# An antibody Fv against a Novosphingobium antibiotic biosynthesis monooxygenase

The target was an antibiotic biosynthesis monooxygenase from Novosphingobium sp., or possibly one domain of that protein. Its site lay between a helical stretch and the edge of a strand, and combined hydrophobic side chains with charges of both signs. All structures and binding outcomes described here were computed, and none was measured.

Target sequence: MAEKENWGLLGRMVAKPGKRDELIAALQESSRDVPGKLVYLIQLEQDDPDAFWINEVWADKASYDACLTMPQVGRGMEAIQSLVAGMEHRTETVPLGDFD

Starting Fv: VH: QVQLQESGPGLVEPSGTLSLTCAVSGGSSDPFIIDTWVRQTPGTGLEWIGEIGPFNYKTYNPSLKSRVTISVDKSKNQFSLKLSSVIAADTAAYYCARGGEPNKAFDYWGQGTLVTVSS VL: DIQMTQSPSSLSASVGDRVSITCRASQNIYNYLNWYQQKPGKAPKLLINAASNLQSGVPSRVSGSGSGTDFTLTISSLQSEDFATYYCQQSDNNTSTFGQGTKVEIK

Structure prediction before any mutation:
Amino acid sequence: MAEKENWGLLGRMVAKPGKRDELIAALQESSRDVPGKLVYLIQLEQDDPDAFWINEVWADKASYDACLTMPQVGRGMEAIQSLVAGMEHRTETVPLGDFD
Amino acid sequence: QVQLQESGPGLVEPSGTLSLTCAVSGGSSDPFIIDTWVRQTPGTGLEWIGEIGPFNYKTYNPSLKSRVTISVDKSKNQFSLKLSSVIAADTAAYYCARGGEPNKAFDYWGQGTLVTVSS
Amino acid sequence: DIQMTQSPSSLSASVGDRVSITCRASQNIYNYLNWYQQKPGKAPKLLINAASNLQSGVPSRVSGSGSGTDFTLTISSLQSEDFATYYCQQSDNNTSTFGQGTKVEIK
Repeated sequence: MAEKENWGLLGRMVAKPGKRDELIAALQESSRDVPGKLVYLIQLEQDDPDAFWINEVWADKASYDACLTMPQVGRGMEAIQSLVAGMEHRTETVPLGDFD
Repeated sequence: QVQLQESGPGLVEPSGTLSLTCAVSGGSSDPFIIDTWVRQTPGTGLEWIGEIGPFNYKTYNPSLKSRVTISVDKSKNQFSLKLSSVIAADTAAYYCARGGEPNKAFDYWGQGTLVTVSS
Repeated sequence: DIQMTQSPSSLSASVGDRVSITCRASQNIYNYLNWYQQKPGKAPKLLINAASNLQSGVPSRVSGSGSGTDFTLTISSLQSEDFATYYCQQSDNNTSTFGQGTKVEIK
């Protein structure tokens, strides 16, 4: 019996040209105080100025699913649609470690 | 109320490309919408082809993904299916459908359109 | 890849019978399992999402249960409008898979 079923999500986000900083700021604001989100790591691509990676760790997949019903998350998703060119390499993961 | 309608040629030559469009009316601004293609033959039942989700993220049935492209035209409220290198086994009724995260349950379906690959 | 095994492939029953249809997933899909009804010449109709949540307008004689790998759709007292083909659909991870269907026929 597994005691811990942490759930991870990794993806590459591509902003519209010149919009990466604005997109990241909006993502960080919409993710503030989301129950069950244990890690939210944004890493900038060194060679593509419009690209970055998001690595998330959640308490469980149910916590991630529940956040999709939060009004501030929905508003954040709507607000960033004009800033995003696309998402690539979306990968669900099993994170290893101790995530508070 | 959301309504979906498939359109496109009902007959495709072997080795050609099947091309369908789904027109959506009455849609919402829900950012978690999943738009999907499903096909059905009398012998195989329902087969998920692939879908397009938030930020145009696309996923495809692994058995078809080398031949499938799904795209969206937001200005026309439409999404499309292209299936290349078709064979007789691709003869089916093709449906477009809409659902949302997290359950990806498809609560809206088109009427379906039959596409025949001629021999 | 998540495989869905639906059983039986068909069954014959009479009005008033209790029928059960099962789906088994090749791995844990939690409650990410949906059920559809399809009548000849029509598009599928969503009956149940998240294993057990009944859609609006679906009669209470229809129910879903299960979690993990084993799921059941039950019709407690079959009516004439329930003769149809039923499909399960898993929606865990990035892909979706339908079961092969169960045709419910009048005896």

Antibody residues carry the prefix HC (heavy chain) or LC (light chain) and are numbered sequentially along each chain, not by an antibody scheme. Residues without a prefix belong to the target. Each step was made on, and compared with, the best design so far, called the reference.

## CDR-H1 and the strand edge

In step 1, HC S29L scored level with the starting design. The CDR-H1 serine had only grazed E78, and leucine made no lasting contact, while HC P102 lost its packing against L68. The larger side chain apparently found nothing to cover, and the reference was unchanged.

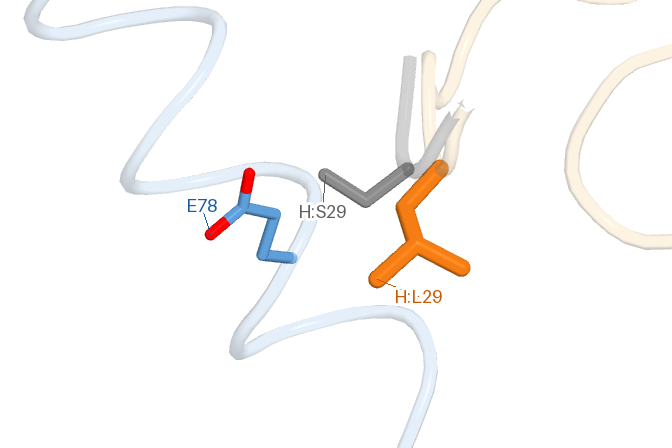
HC S29L beside E78, with the old side chain in gray, the new one in orange and target residues in blue. Each close-up shows one of several predicted models, with close polar atoms joined by dashes; some don't hold up in repeat predictions, and the text doesn't count them.

Step 2, HC S29K + HC Y57E, gave a poorer predicted binder, which the model could not place with confidence. HC Y57, in CDR-H2, had packed against M87, E88 and R90 and hydrogen-bonded to the R90 backbone. Glutamate removed that ring and may have brought negative charge close to E88, although the lysine could also have contributed.

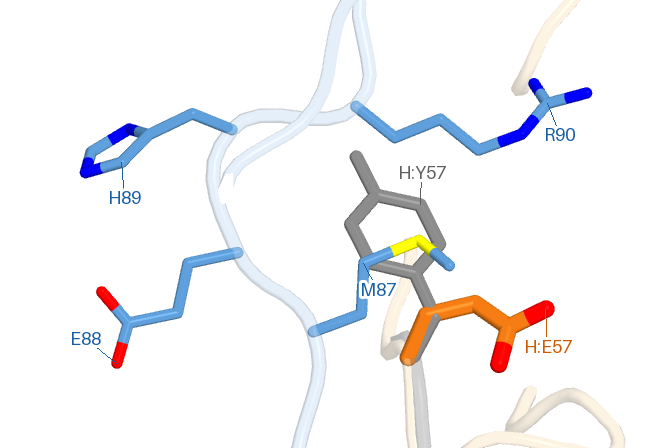
HC Y57E, laid onto the earlier design's pose, with M87, E88, H89 and R90.

HC Y57F + HC E101Q + LC N94R scored far below the reference in step 3. No reliable complex emerged. HC E101 had only brushed L68, whereas LC N94, in CDR-L3, had hydrogen-bonded to both the backbone and side chain of R90. An arginine there might have repelled R90, but the three effects could not be separated.

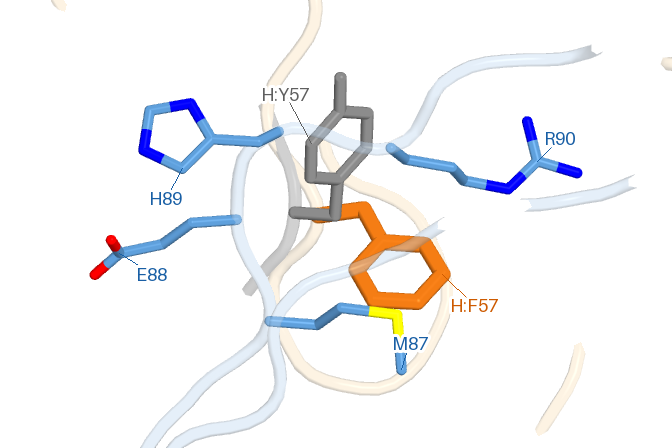
HC Y57F with M87, E88, H89 and R90.

In step 4, HC Y57F alone was more likely to bind, by the model, and became the reference. Phenylalanine kept the packing on E88 and R90 but gave up M87 and the hydrogen bond. Nearby, HC F55 now reached M13 and formed a backbone-to-backbone hydrogen bond with M87. Losing the hydroxyl may have let the loop settle better against the strand. The result also pointed to the other two mutations, or the combination, as the problem in step 3.

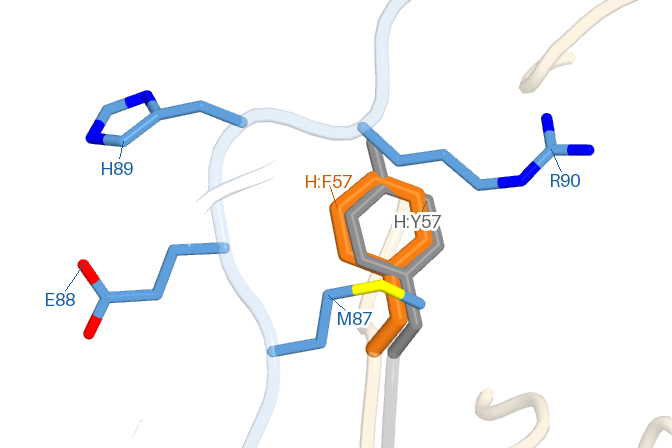
HC Y57F beside M87, E88, H89 and R90.

## The hydrophobic pocket and the helical face

Step 5 combined HC S29K + HC P54I + LC Y32F and produced a much poorer predicted binder. Its position on the target was uncertain. LC Y32 had packed on K61 and D65 and hydrogen-bonded to D65, a bond that the phenylalanine ring could not make. HC P54 had scarcely met M77 and M87, but it may have shaped the loop carrying HC F55.

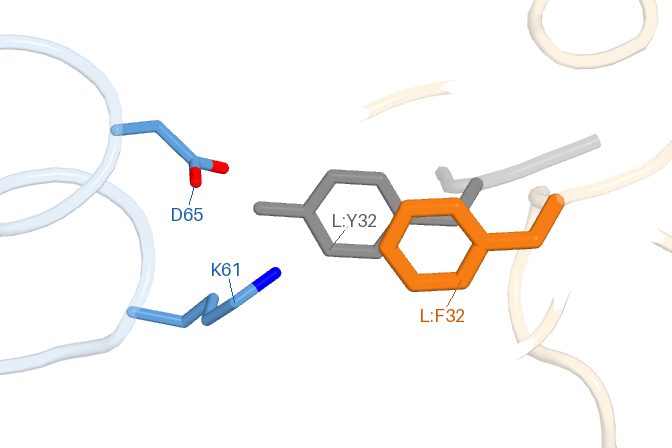
LC Y32F with K61 and D65.

With HC F32Y + HC F55Y + LC D92P, step 6 scored far below the reference and yielded no dependable pose. HC F32 had rested on L68 and M77, and HC F55 had occupied a pocket lined by M13, M77, I80, V84 and M87. Both rings gained a hydroxyl in nonpolar surroundings, while proline removed the salt bridge between LC D92 and K61. Any of these changes might have been costly.

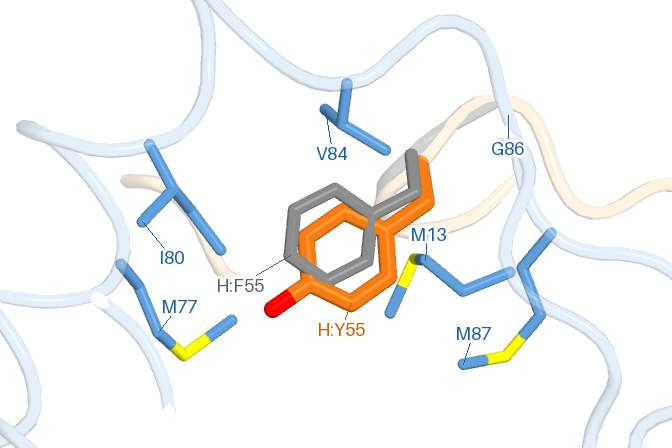
HC F55Y among M13, M77, I80, V84, G86 and M87.

The single mutation HC P102Y, in step 7, made the Fv far less likely to bind, by the model. This CDR-H3 proline had packed against D65 and L68, and the variant could not be placed reliably. A broad, rigid ring may not have fitted between the loop and the helix.

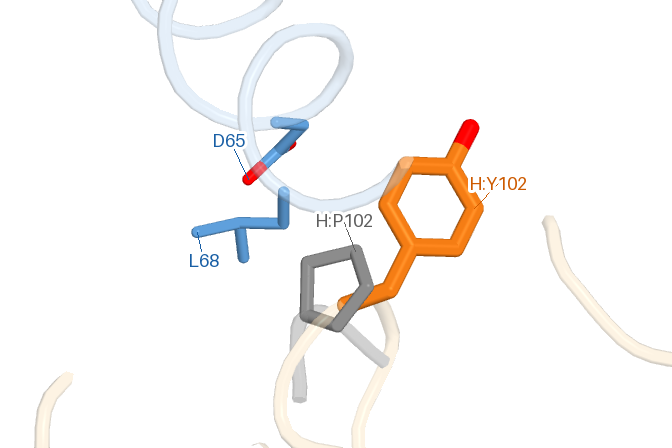
HC P102Y beside D65 and L68.

Step 8, HC P31L + HC F55W + HC F57L, also scored far below the reference. HC P31 had lain against M77 and E78, HC F55 in the pocket, and HC F57 over E88 and R90. Tryptophan may have overfilled the pocket, and leucine lacked a flat face to lay on R90. Without a trustworthy pose, neither explanation could be checked.

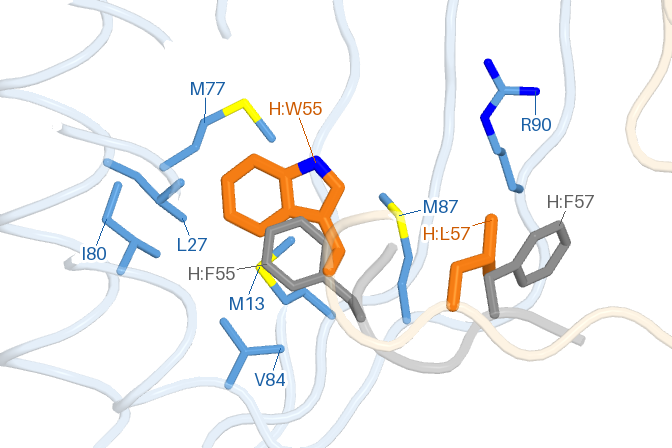
HC F55W + HC F57L with M13, L27, M77, I80, V84, M87 and R90.

In step 9, HC F55Y + LC Y30W + LC N94W was a poorer predicted binder. HC Y55 stayed in the pocket and kept the backbone bond to M87, but exchanged V84 for R90. LC W30 made no stable contact where tyrosine had grazed K61. LC W94 packed on L9, R90 and E92 at the expense of both hydrogen bonds to R90.

Elsewhere, HC P31 reached G74, HC N56 bonded to the A85 backbone, and HC E101 formed a salt bridge with R90. These additions seemed not to repay the losses, showing that new contacts did not guarantee a better prediction.

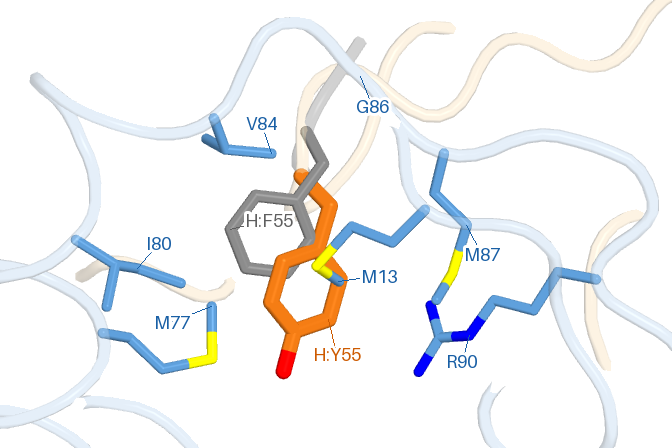
HC F55Y with M13, M77, I80, V84, G86, M87 and R90.

HC P102S scored below the reference in step 10. Serine still packed on D65 but no longer reached L68, while HC E101 gained a hydrogen bond to Y64 and a salt bridge with R90. In this background, the loss of nonpolar contact or of proline's rigidity may have outweighed those gains.

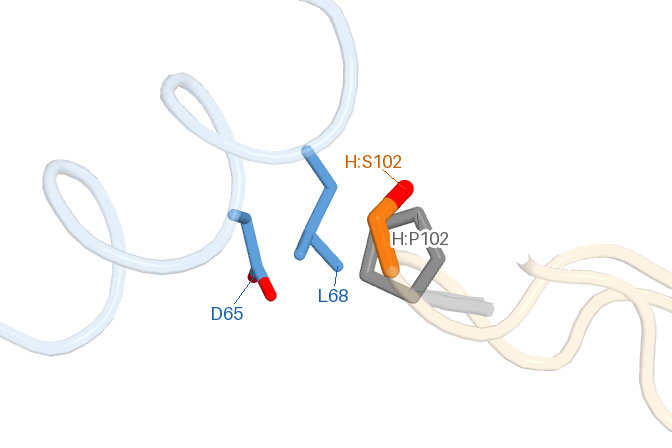
HC P102S beside D65 and L68.

## The surface around R90 and K61

By the model, HC F57R + LC N94A in step 11 was far less likely to bind. No convincing pose was found. Both positions had contacted R90, so the pair replaced its aromatic partner with a like charge and removed the amide that had hydrogen-bonded to it. Either change could have destabilized this edge.

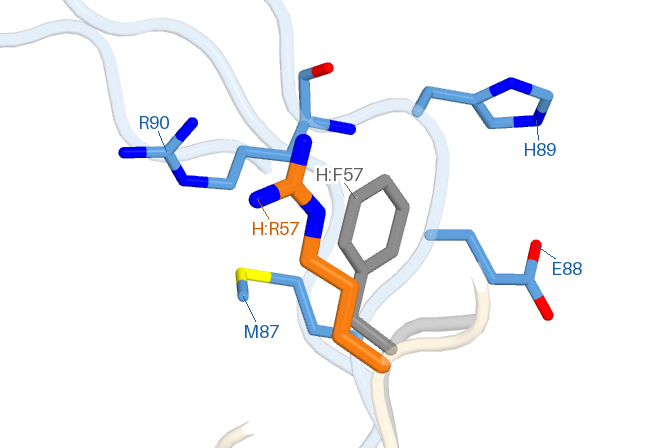
HC F57R, laid onto the earlier design's pose, with M87, E88, H89 and R90.

Step 12, LC Y32Q + LC D92L + LC N94R, gave a poorer predicted binder. The three new side chains only skimmed K61, E92 and R90, respectively. The tyrosine's packing and bond to D65, the salt bridge to K61 and the hydrogen bonds to R90 all disappeared, and HC P31 lost E78. HC E101 paired with R90 and the like-charge approach of LC D92 to E92 was removed, but this apparently did not offset the loosened light chain.

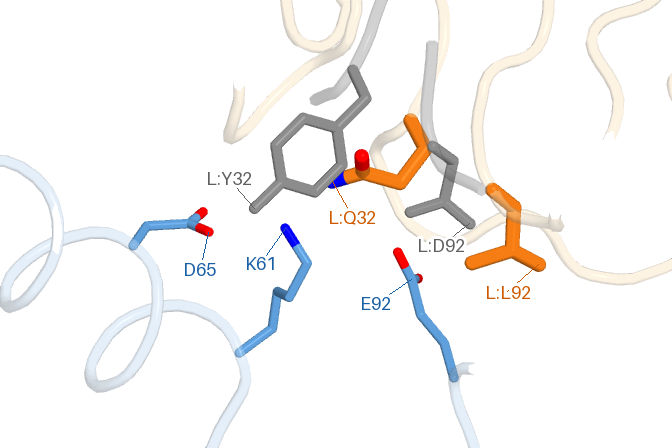
LC Y32Q + LC D92L with K61, D65 and E92.

In step 13, HC N56Q + HC E101P + LC Y32W scored far below the reference, and its binding mode was unresolved. HC N56 had lightly touched A85 and M87, as HC E101 had Y64, L68 and R90. Proline may have distorted CDR-H3, and tryptophan may have been unable to reproduce the fit of LC Y32 against K61 and D65.

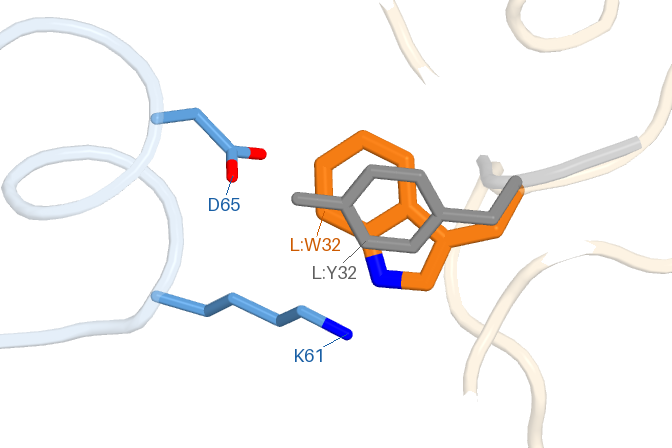
LC Y32W, laid onto the earlier design's pose, with K61 and D65.

## CDR-H3 and the neighboring light-chain loops

Step 14, HC S29T + HC P102S + LC Y30R, was a better predicted binder and became the reference. HC T29 still only grazed E78. HC S102 exchanged proline's packing for hydrogen bonds to K61 and D65, including one from its backbone to K61. LC R30 formed a salt bridge with E92, where tyrosine had merely brushed K61.

HC P31 also gained G74, HC F32 gained V73, and HC E101 bonded to Y64, while LC Y32 lost D65 and LC D92 lost its salt bridge. Because HC P102S alone had scored lower, the gain seemed to depend on its companions, plausibly the arginine, although that mutation was not isolated.

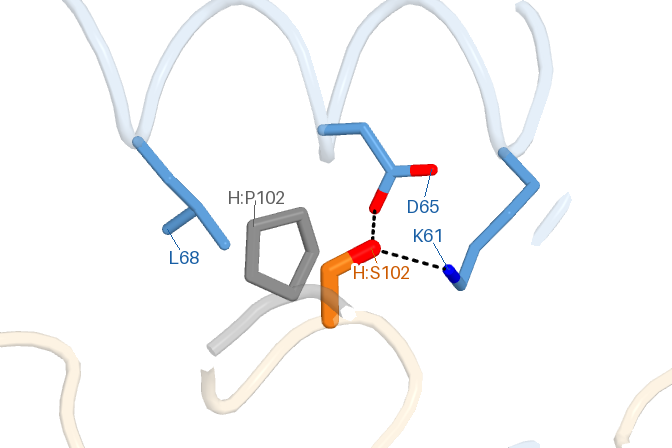
HC P102S with K61, D65 and L68.

HC I33T + HC G100L + LC D92K scored above the reference in step 15 and was carried forward. Neither heavy-chain position contacted the target consistently, before or after. LC K92 only just reached E92, but it replaced a carboxylate that had sat near that acid. HC S102 traded its hydrogen bond to D65 for packing, HC P31 lost G74, and LC R30 lost its salt bridge. The contacts did not clearly explain the gain, which may have reflected reduced repulsion or altered loop shape.

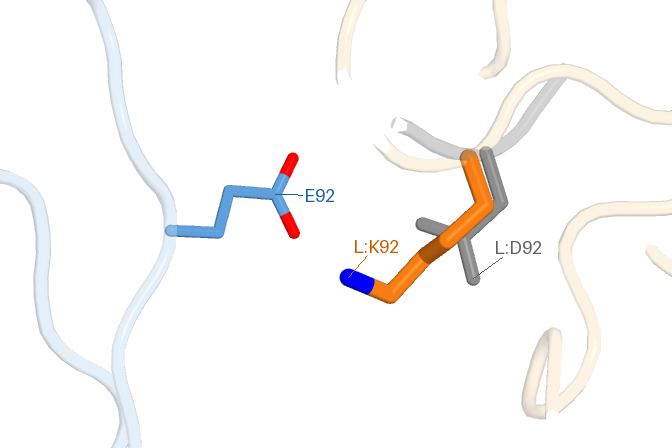
LC D92K beside E92.

In step 16, HC S102Q + HC K104D was more likely to bind, by the model, and became the reference. Glutamine gave up the backbone bond to K61 but stretched across D65, L68 and T69. HC K104 had made no lasting contact, whereas aspartate formed a salt bridge with K61, despite lying near D65. HC E101 now packed on Y64 and L68, and HC P31 regained G74. Broader coverage of the helix and the new charge pair probably helped, in unknown shares.

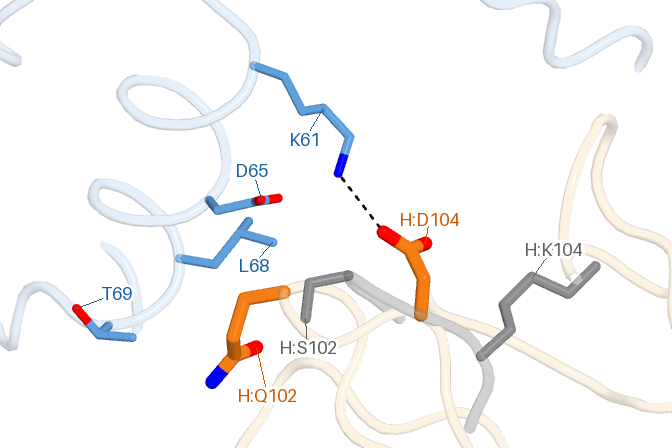
HC S102Q + HC K104D with K61, D65, L68 and T69.

Step 17, HC Q102K, scored below the reference. Lysine kept the packing on D65 and T69 but lost L68, and it formed no salt bridge with D65. The neutral amide therefore seemed a better match to this partly hydrophobic surface.

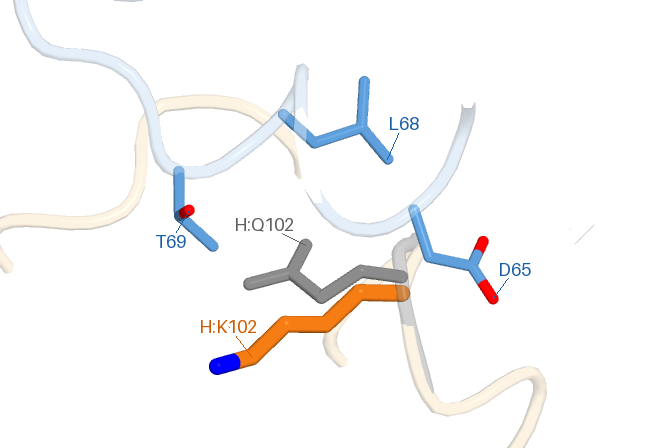
HC Q102K with D65, L68 and T69.

## The interface as a whole

The best design was that of step 16, a far better predicted binder than the start, with a confidently modelled interface. It carried HC S29T + HC I33T + HC Y57F + HC G100L + HC P102Q + HC K104D + LC Y30R + LC D92K.

Final Fv: VH: QVQLQESGPGLVEPSGTLSLTCAVSGGSTDPFTIDTWVRQTPGTGLEWIGEIGPFNFKTYNPSLKSRVTISVDKSKNQFSLKLSSVIAADTAAYYCARGLEQNDAFDYWGQGTLVTVSS VL: DIQMTQSPSSLSASVGDRVSITCRASQNIRNYLNWYQQKPGKAPKLLINAASNLQSGVPSRVSGSGSGTDFTLTISSLQSEDFATYYCQQSKNNTSTFGQGTKVEIK

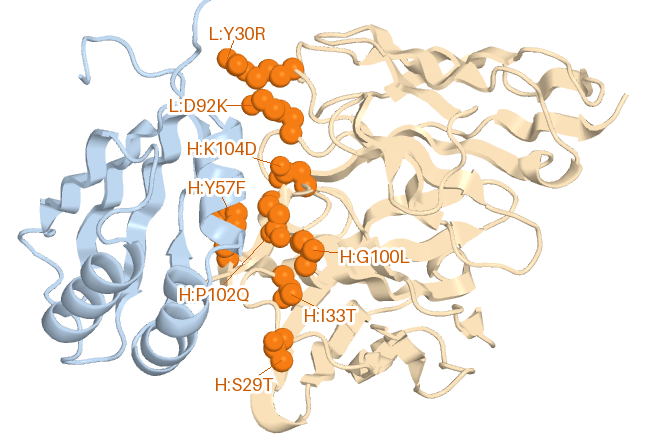
The final complex, with the target in pale blue, the Fv in pale orange and side chains that differ from the start as orange spheres.

The predictions favored a hydrophobic center. HC F55 filled the pocket of M13, L27, M77, I80, V84 and M87, while HC P31 and HC F32 covered L68, V73, G74 and M77. Along the strand, they favored phenylalanine at HC 57 over M87, E88 and R90, with hydrogen bonds from HC F55 and HC N56 to the target backbone.

Around this center, the favored design placed acids against the target's basic residues, with HC E101 at R90 and HC D104 at K61. It offered LC R30 to E5, the LC Y32 hydroxyl to E92 and the LC N94 amide to R90. At HC 102, neutral glutamine suited the helix around D65, L68 and T69.

The predictions most directly disfavored tyrosine or lysine at HC 102. Larger rings at HC 55, nonaromatic residues at HC 57 and replacements of LC Y32 or LC N94 also appeared best avoided, although these were tested only in combinations.